Substitutions in a Minibinder Against HsaB

The target was HsaB, the reductase subunit of a flavin-dependent monooxygenase from Actinomycetes.

Target sequence: MFVRAVEAPVSNAPSRPATAPRGLPADQFLPLAAALPTGVSVVTSLNVLGAPMGMTSGAVCSLSCEPPLMLVCMGERSRTLTAVLGHGAFCVNVLAADATTLAERFAGRGADKFAGVSWRPGRAGAPVLTEHTVAHLACEVLRTVDGGDHTMVIGLVVEGDGRPDVLPLLYHRRRYAGFPPPP

Starting binder sequence: MTEKEKQHEETKKLVRKMMKESRKAKSPEEVDRIEREYIEKFKEKFPDLTLEEFYKAFFEVGKEER

The predicted pose of the binder on its target:
């Protein structure tokens, strides 16, 4: 399970009720989870007004080949999550090595994340970022699964394209780096 | 009709109201405010249910209206 530390700052979590599942405290768990390197994606969709929505995530993986499924874990209170669920479609935009600024923009809470960003409407209108990406995968939501403070969104990949010679952005211990790292 | 099924149908009614109100919003910020208000209404009405139930209903209603 990828824990997306970029989405929320590390905090001292309050004590949980005695009947809740117990595990490692968050201040011990998060540094360990951050040791797992991830790729970096921007998950995009449209809200009920047709406005573009997007959020940076490292909690993305290919789930299945047959059928072709992606898994995206989105924070329970994410505005992009509500857009994805309401719209029923989303795009996974896999970020390129030079995309740290784009990753930081979509990880933030700014009002206008898409201002100055190069994008086009994709399948079902979900935004496809046209610069600083390795690939994009257009998905239809099939189902969701509860994952604690995140929702697992399972999407059927219906379209996509890629740039085979473009290298990806990585995220490790809360730092972005291009792959491969400089000599 | 089971209690779980009744709660699910009531949750879907709440989601439909939310989506109808959201379509009248004048900005994405107003959509966000409306959605947060309805999540709070859901928690008040069904304090023993999780947000998973709200989001399942949200997805189902969205699918029906597409």
């Amino acid at each position: 399970m990828f824990v997306r530390a970029v989405e929320a700052p590390v905090s001292n979590a309050p004590s949980r009720p005695a009947t809740a599942p117990r595990g490692l405290p968050a201040d011990q768990f998060l540094p360990l989870a951050a040791a797992l390197p991830t790729g970096v994606s921007v998950v995009t969709s449209l809200n009920v007004l047709g406005a573009p929505m997007g959020m940076t995530s490292g909690a993305v993986c290919s789930l299945s080949c047959e059928p072709p499924l992606m898994l995206v874990c989105m924070g329970e209170r994410s505005r992009t999550l509500t857009a994805v669920l309401g719209h029923g479609a989303f795009c996974v935009n896999v970020l390129a090595a030079d995309a740290t600024t784009l990753a930081e923009r979509f990880a933030g809470r700014g009002a206008d994340k898409f201002a100055g960003v190069s994008w086009r409407p994709g399948r079902a209108g979900a935004p496809v970022l046209t610069e600083h990406t390795v690939a994009h995968l257009a998905c239809e939501v099939l189902r969701t699964v509860d994952g604690g403070d995140h929702t697992m969104v399972i999407g059927l990949v219906v379209e996509g394209d890629g740039r085979p010679d473009v290298l990806p952005l990585l995220y490790h211990r809360r730092r972005y780096a291009g792959f491969p790292p400089p000599p | 009709m089971t209690e779980k099924e009744k709660q699910h149908e009531e949750t879907k009614k709440l989601v439909r109201k939310m989506m109808k109100e959201s379509r009248k919003a004048k900005s994405p910020e107003e959509v966000d405010r409306i959605e947060r208000e309805y999540i709070e209404k859901f928690k008040e009405k069904f304090p023993d249910l999780t947000l998973e139930e709200f989001y399942k209903a949200f997805f189902e209603v969205g699918k029906e209206e597409r």

All structures and binding effects described here were predicted by computation, and none was measured in an experiment.

1. The predicted outcome of L51->F, in the binder's third helix, was a large loss of binding. Leucine had rested against target E76, whereas the phenylalanine candidate could not be placed on the target with confidence. The ring may have been too bulky for this site. The starting design remained the template, the best design so far and the basis of the next candidate.

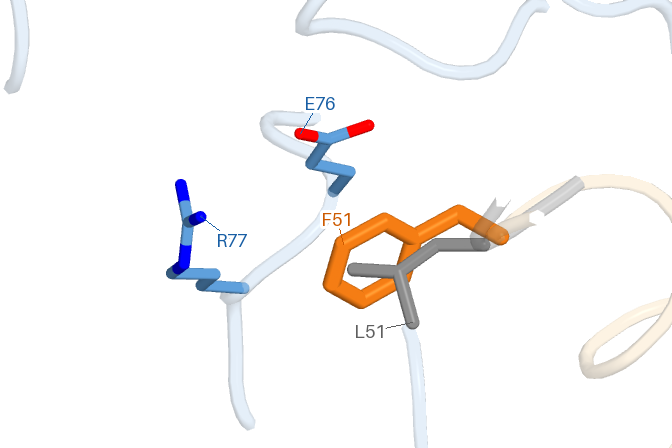
L51->F beside target E76 and R77, with the old side chain in gray, the new one in orange and target residues in blue. These views use one predicted model apiece and draw its polar contacts as dashes; a bond that most other predictions lack is treated as absent in the text.

2. S27->L, in the loop before the second helix, left the design a much weaker binder in the prediction. Serine had only grazed target L49, yet with leucine no reliable complex emerged. So marginal a contact did not explain the size of the loss, and the template kept S27.

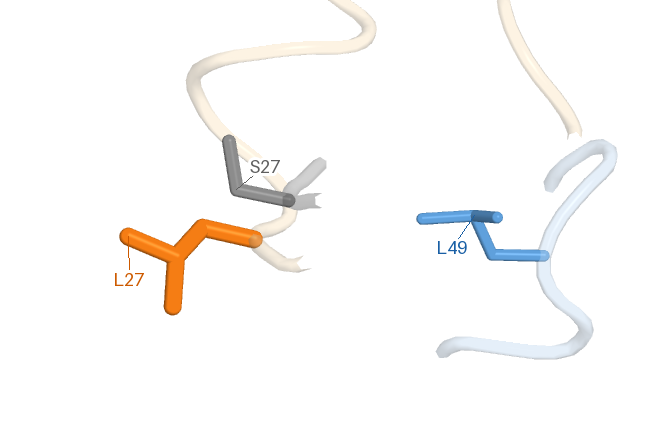
S27->L near target L49.

3. Computationally, the binder carrying Y55->W in the third helix bound very unfavorably compared with the template. Tyrosine had hydrogen-bonded to the backbone of target E76 and lain against E76, L81 and L85. The tryptophan candidate had no well-defined binding position, possibly because its larger ring system did not fit among those residues. Y55 was retained.

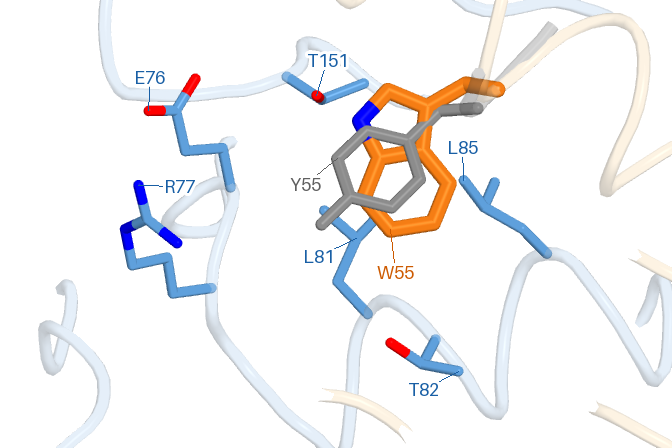
Y55->W among target E76, L81, T82 and L85.

4. Carrying E52->Y in the binder's third helix, the modelled complex appeared more stable than that of the template. Glutamate had put a negative charge next to the equally negative target D146. Tyrosine instead hydrogen-bonded to the backbone and side chain of target T144 and covered the strand residues T144, V145, D146 and T151. Binder Y55 also gained contact with target T82, and binder F59 with target L85. Relief of repulsion and a better fit probably both contributed, and this candidate became the template.

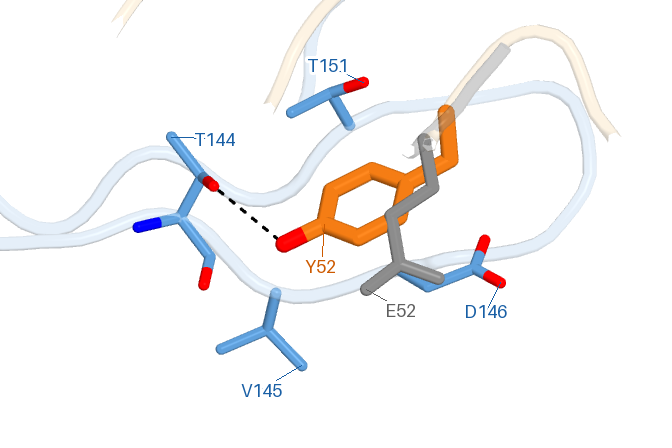
E52->Y with target T144, V145, D146 and T151.

5. With E35->L in place in the second helix, the binder was predicted to underperform the template by a wide margin. Glutamate had touched target T82 and formed a hydrogen bond with it, which a leucine side chain cannot do. The candidate yielded no trustworthy complex, suggesting that the site favored a polar or acidic group. E35 stayed.

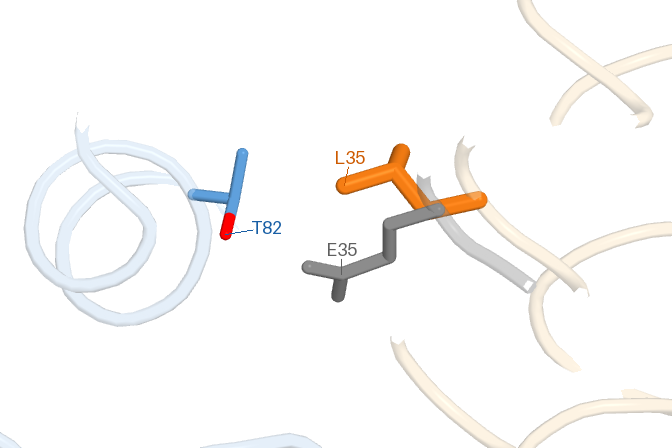
E35->L next to target T82.

6. In silico, R66->L at the binder's C-terminus sharply lowered affinity for the target. Arginine had hydrogen-bonded to the backbone of target G86 and H87 and leaned on H87. These residues end a helix, where exposed carbonyl groups generally suit a positively charged donor. Leucine offers neither charge nor a side-chain donor, which may be why its binding mode was left uncertain. The template kept R66.

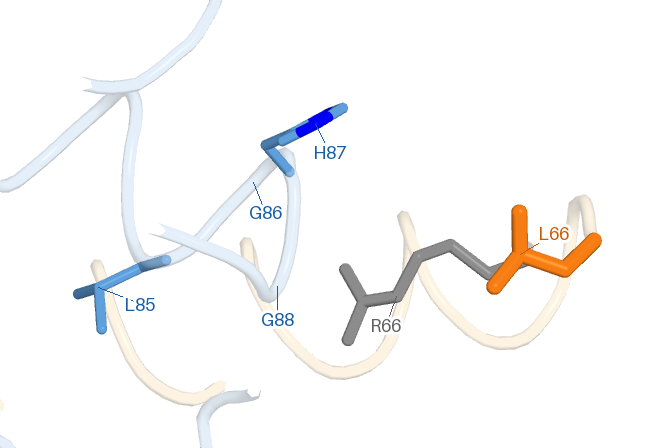
R66->L beside target L85, G86, H87 and G88.

7. The computed outcome of Y55->N was a large loss of binding. Tyrosine had spanned target E76, L81, T82 and L85 and bonded to the E76 backbone, but asparagine reached only L85. Binder E35 also lost its hydrogen bond to target T82, although binder S22 gained contact with target V48. In this template, the shorter side chain apparently gave up interactions without adequate replacement, and it was not adopted.

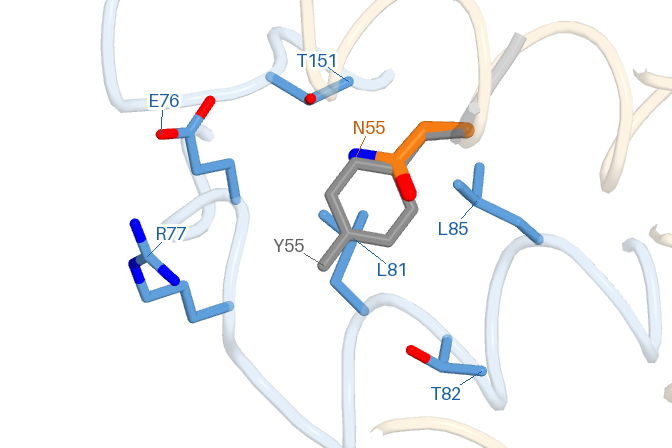
Y55->N among target E76, L81, T82 and L85.

8. Y52->N left the design a weaker binder, according to the prediction. Asparagine kept a contact with target D146 but lost the hydrogen bonds to T144 and the wider coverage of the strands. Since asparagine is also uncharged, the result suggested that tyrosine supplied more than relief from repulsion. Y52 remained in the template.

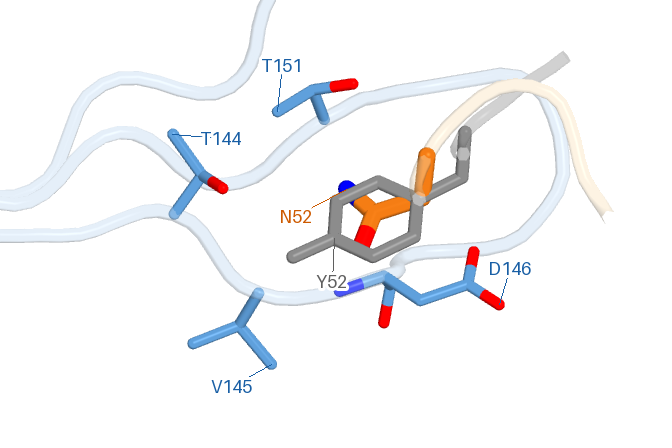
Y52->N with target T144, V145, D146 and T151.

9. Computationally, the binder carrying F59->I in the third helix bound far less favorably than the template. Phenylalanine had sat on a largely hydrophobic patch formed by target L85, V141, L142 and T144. With isoleucine, the prediction settled on no dependable arrangement. A shorter, branched side chain probably could not span the patch as the flat ring had, and F59 was kept.

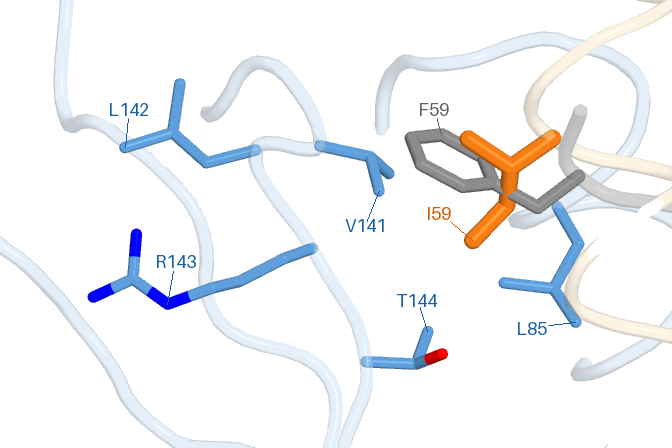
F59->I facing target L85, V141, L142 and T144.

10. Carrying P28->N at the start of the binder's second helix, the predicted complex appeared more stable than that of the template. Proline had made a nonpolar contact with target A51, and asparagine exchanged this for a hydrogen bond to target N47. A small polar side chain seemed the better partner beside that amide. The substitution was carried forward together with Y52.

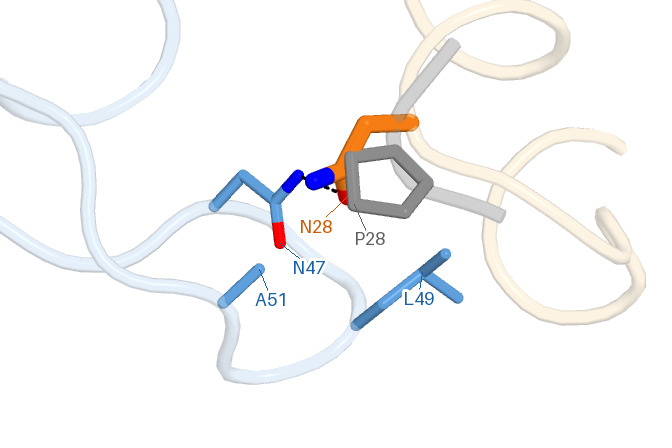
P28->N near target N47, L49 and A51.

11. With Y52->N in place on the updated template, the binder was predicted to underperform its parent. This time asparagine hydrogen-bonded to target D146, T151 and the backbone of G148, while remaining against D146. These bonds apparently did not make up for tyrosine's bonds to target T144 and its broad contact with the strands. The template was unchanged.

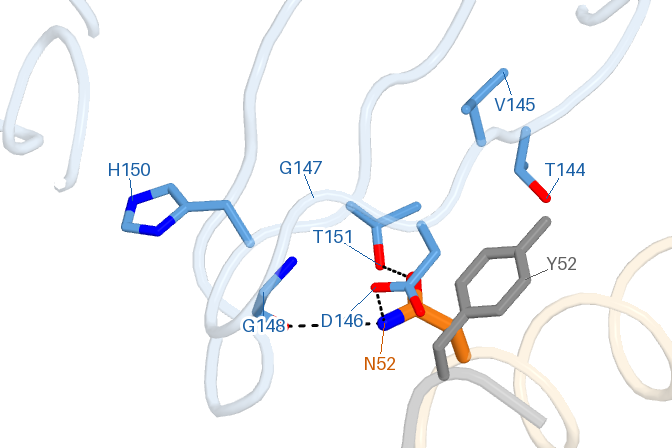
Y52->N with target T144, D146, G148 and T151.

12. In silico, R36->D in the second helix raised affinity for the target. Arginine had made no lasting contact with the target, whereas aspartate formed a salt bridge with target R79. Binder D32 and E35 gained salt bridges to R79 as well. Reversing the charge probably turned this face of the helix into a more uniformly acidic partner for the target arginine. The candidate became the new template.

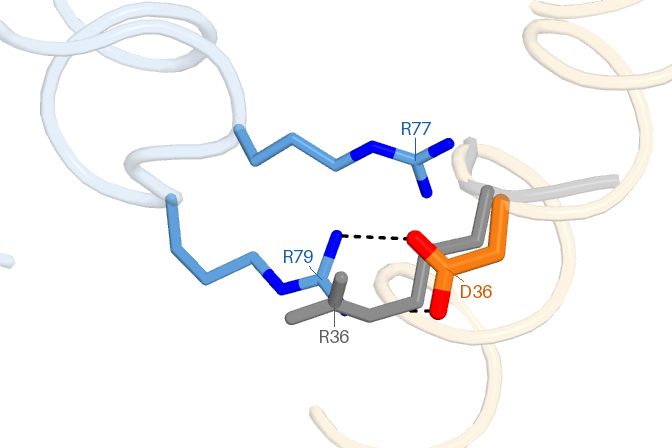
R36->D near target R77 and R79.

13. The predicted outcome of F58->L, in the third helix, was a gain in binding. Leucine lay against target T82, L85 and G86, just as phenylalanine had. Meanwhile, target T82 lost its hydrogen bond to binder E35 and its contact with binder Y55. The contacts therefore did not explain the gain, although the smaller side chain may have sat more easily against the target helix. L58 entered the template.

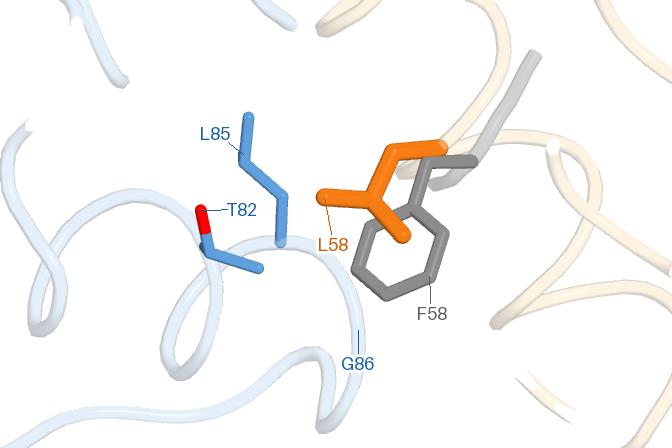
F58->L against target T82, L85 and G86.

14. I39->Y, in the second helix, left the design about as good a binder in the prediction. Isoleucine had scarcely reached target R77, while tyrosine lay against it and hydrogen-bonded to target T82. The added interactions brought no clear benefit, perhaps because accommodating the ring carried an offsetting cost. The template kept I39.

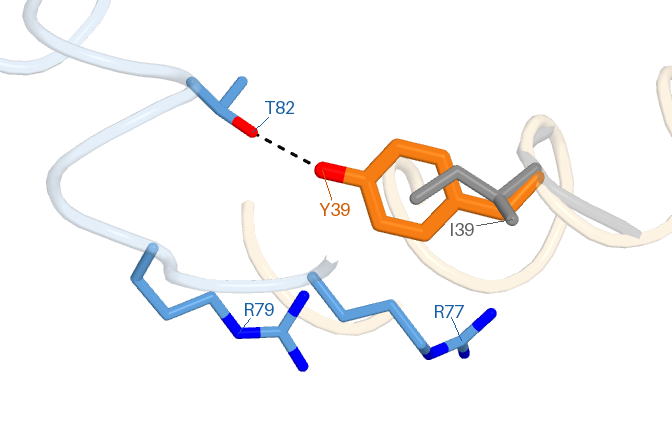
I39->Y with target R77, R79 and T82.

15. Computationally, the binder carrying I39->W bound unfavorably compared with the template. Like isoleucine, tryptophan only brushed target R77. Binder E35 lost contact with target T82, and binder E40 lost its salt bridge to target R77, though a potentially repulsive approach of binder K43 to R77 also disappeared. The large ring seemed to disturb its neighbors without adding a useful contact, and it was not carried forward.

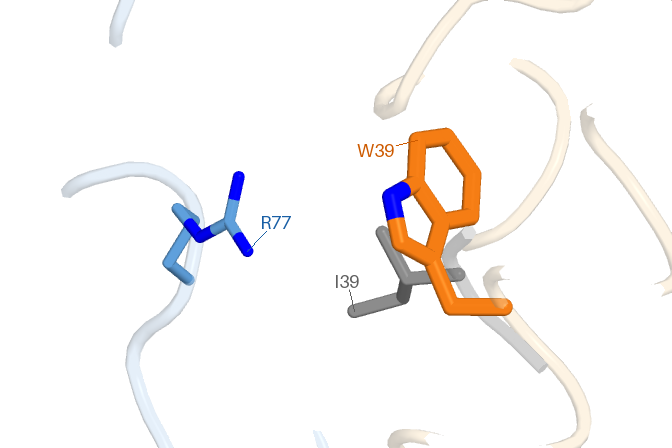
I39->W beside target R77.

16. Carrying S27->F, the modelled complex appeared about as stable as that of the template. Phenylalanine, like serine, made only glancing contact with target L49. Binder E35 regained its hydrogen bond to target T82 and binder D36 gained a salt bridge to target R77, while binder S22 lost contact with target V48. Tolerance of this ring argued against bulk alone as the cause of the earlier leucine result, although the templates differed. S27 stayed.

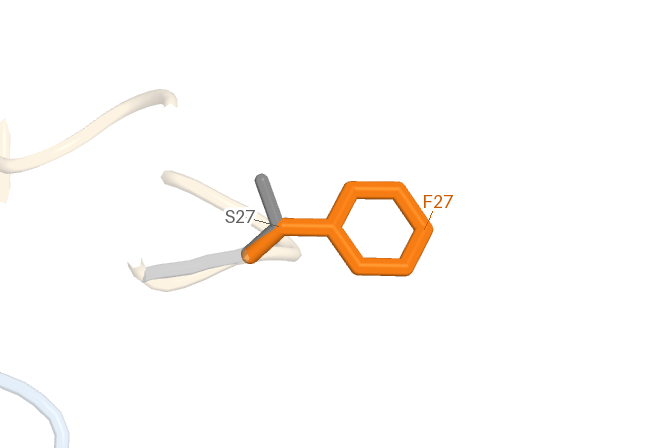
S27->F in the binder, with no target residue close enough to be drawn.

17. With Y55->N in place, the binder was predicted to roughly match the current template. Here tyrosine had contacted target E76, L81 and L85 and bonded to the R77 backbone. Asparagine kept the L85 contact and hydrogen-bonded to target T151 and the E76 backbone, while binder E40 lost its salt bridge to target R77. Asparagine had lacked those hydrogen bonds in candidate 7, which may explain why the same substitution had been so costly there. Y55 was retained.

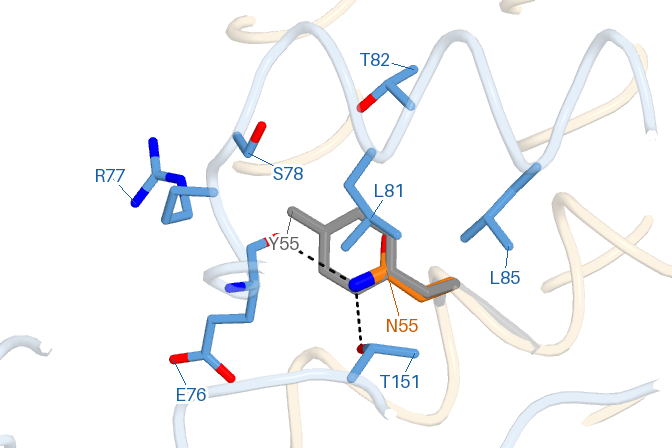
Y55->N among target E76, R77, L81, L85 and T151.

18. In silico, N28->S did not appreciably alter affinity for the target. Serine preserved the hydrogen bond to target N47, suggesting that either small polar residue could fill this role. Elsewhere, binder E35 recovered its hydrogen bond to target T82, and binder S22 lost contact with target V48. The template kept N28.

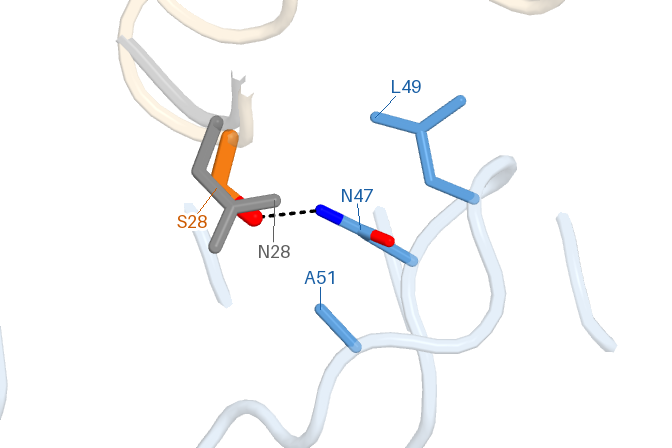
N28->S near target N47, L49 and A51.

The best design overall was candidate 13, which carried P28->N/R36->D/E52->Y/F58->L and was predicted to bind far better than the starting design.

Final binder sequence: MTEKEKQHEETKKLVRKMMKESRKAKSNEEVDRIEDEYIEKFKEKFPDLTLYEFYKALFEVGKEER

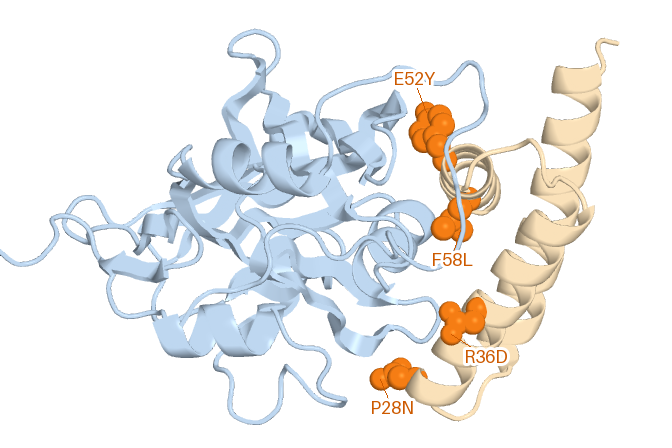
The whole final complex, with the target in pale blue, the binder in pale orange and the side chains that differ from the start as orange spheres.

Along the binder's third helix, the predictions favored hydrophobic and aromatic side chains of particular shapes. Tyrosine at 52 combined hydrogen bonds to target T144 with broad strand contact, and phenylalanine at 59 covered target L85, V141 and L142. Leucine was preferred to phenylalanine at both 51 and 58. Tyrosine was the dependable choice at 55, where asparagine matched it in only one of two templates.

Elsewhere the predictions favored polar complementarity: acidic residues at binder 32, 35 and 36 around target R79, a small hydrogen-bonding residue at 28 for target N47, and arginine at 66 for the backbone of target G86 and H87. Binder S22, R23 and V31 met target V48, and binder E40 paired with target R77, but these positions, like 32, were never varied.

The predictions disfavored like charges near target D146 and R79, leucine in place of the hydrogen-bonding residues at binder 35 and 66, tryptophan at 39 or 55, and loss of the rings at 52 and 59. Larger side chains at binder 27 and 39 offered no computed advantage, even when they added contacts.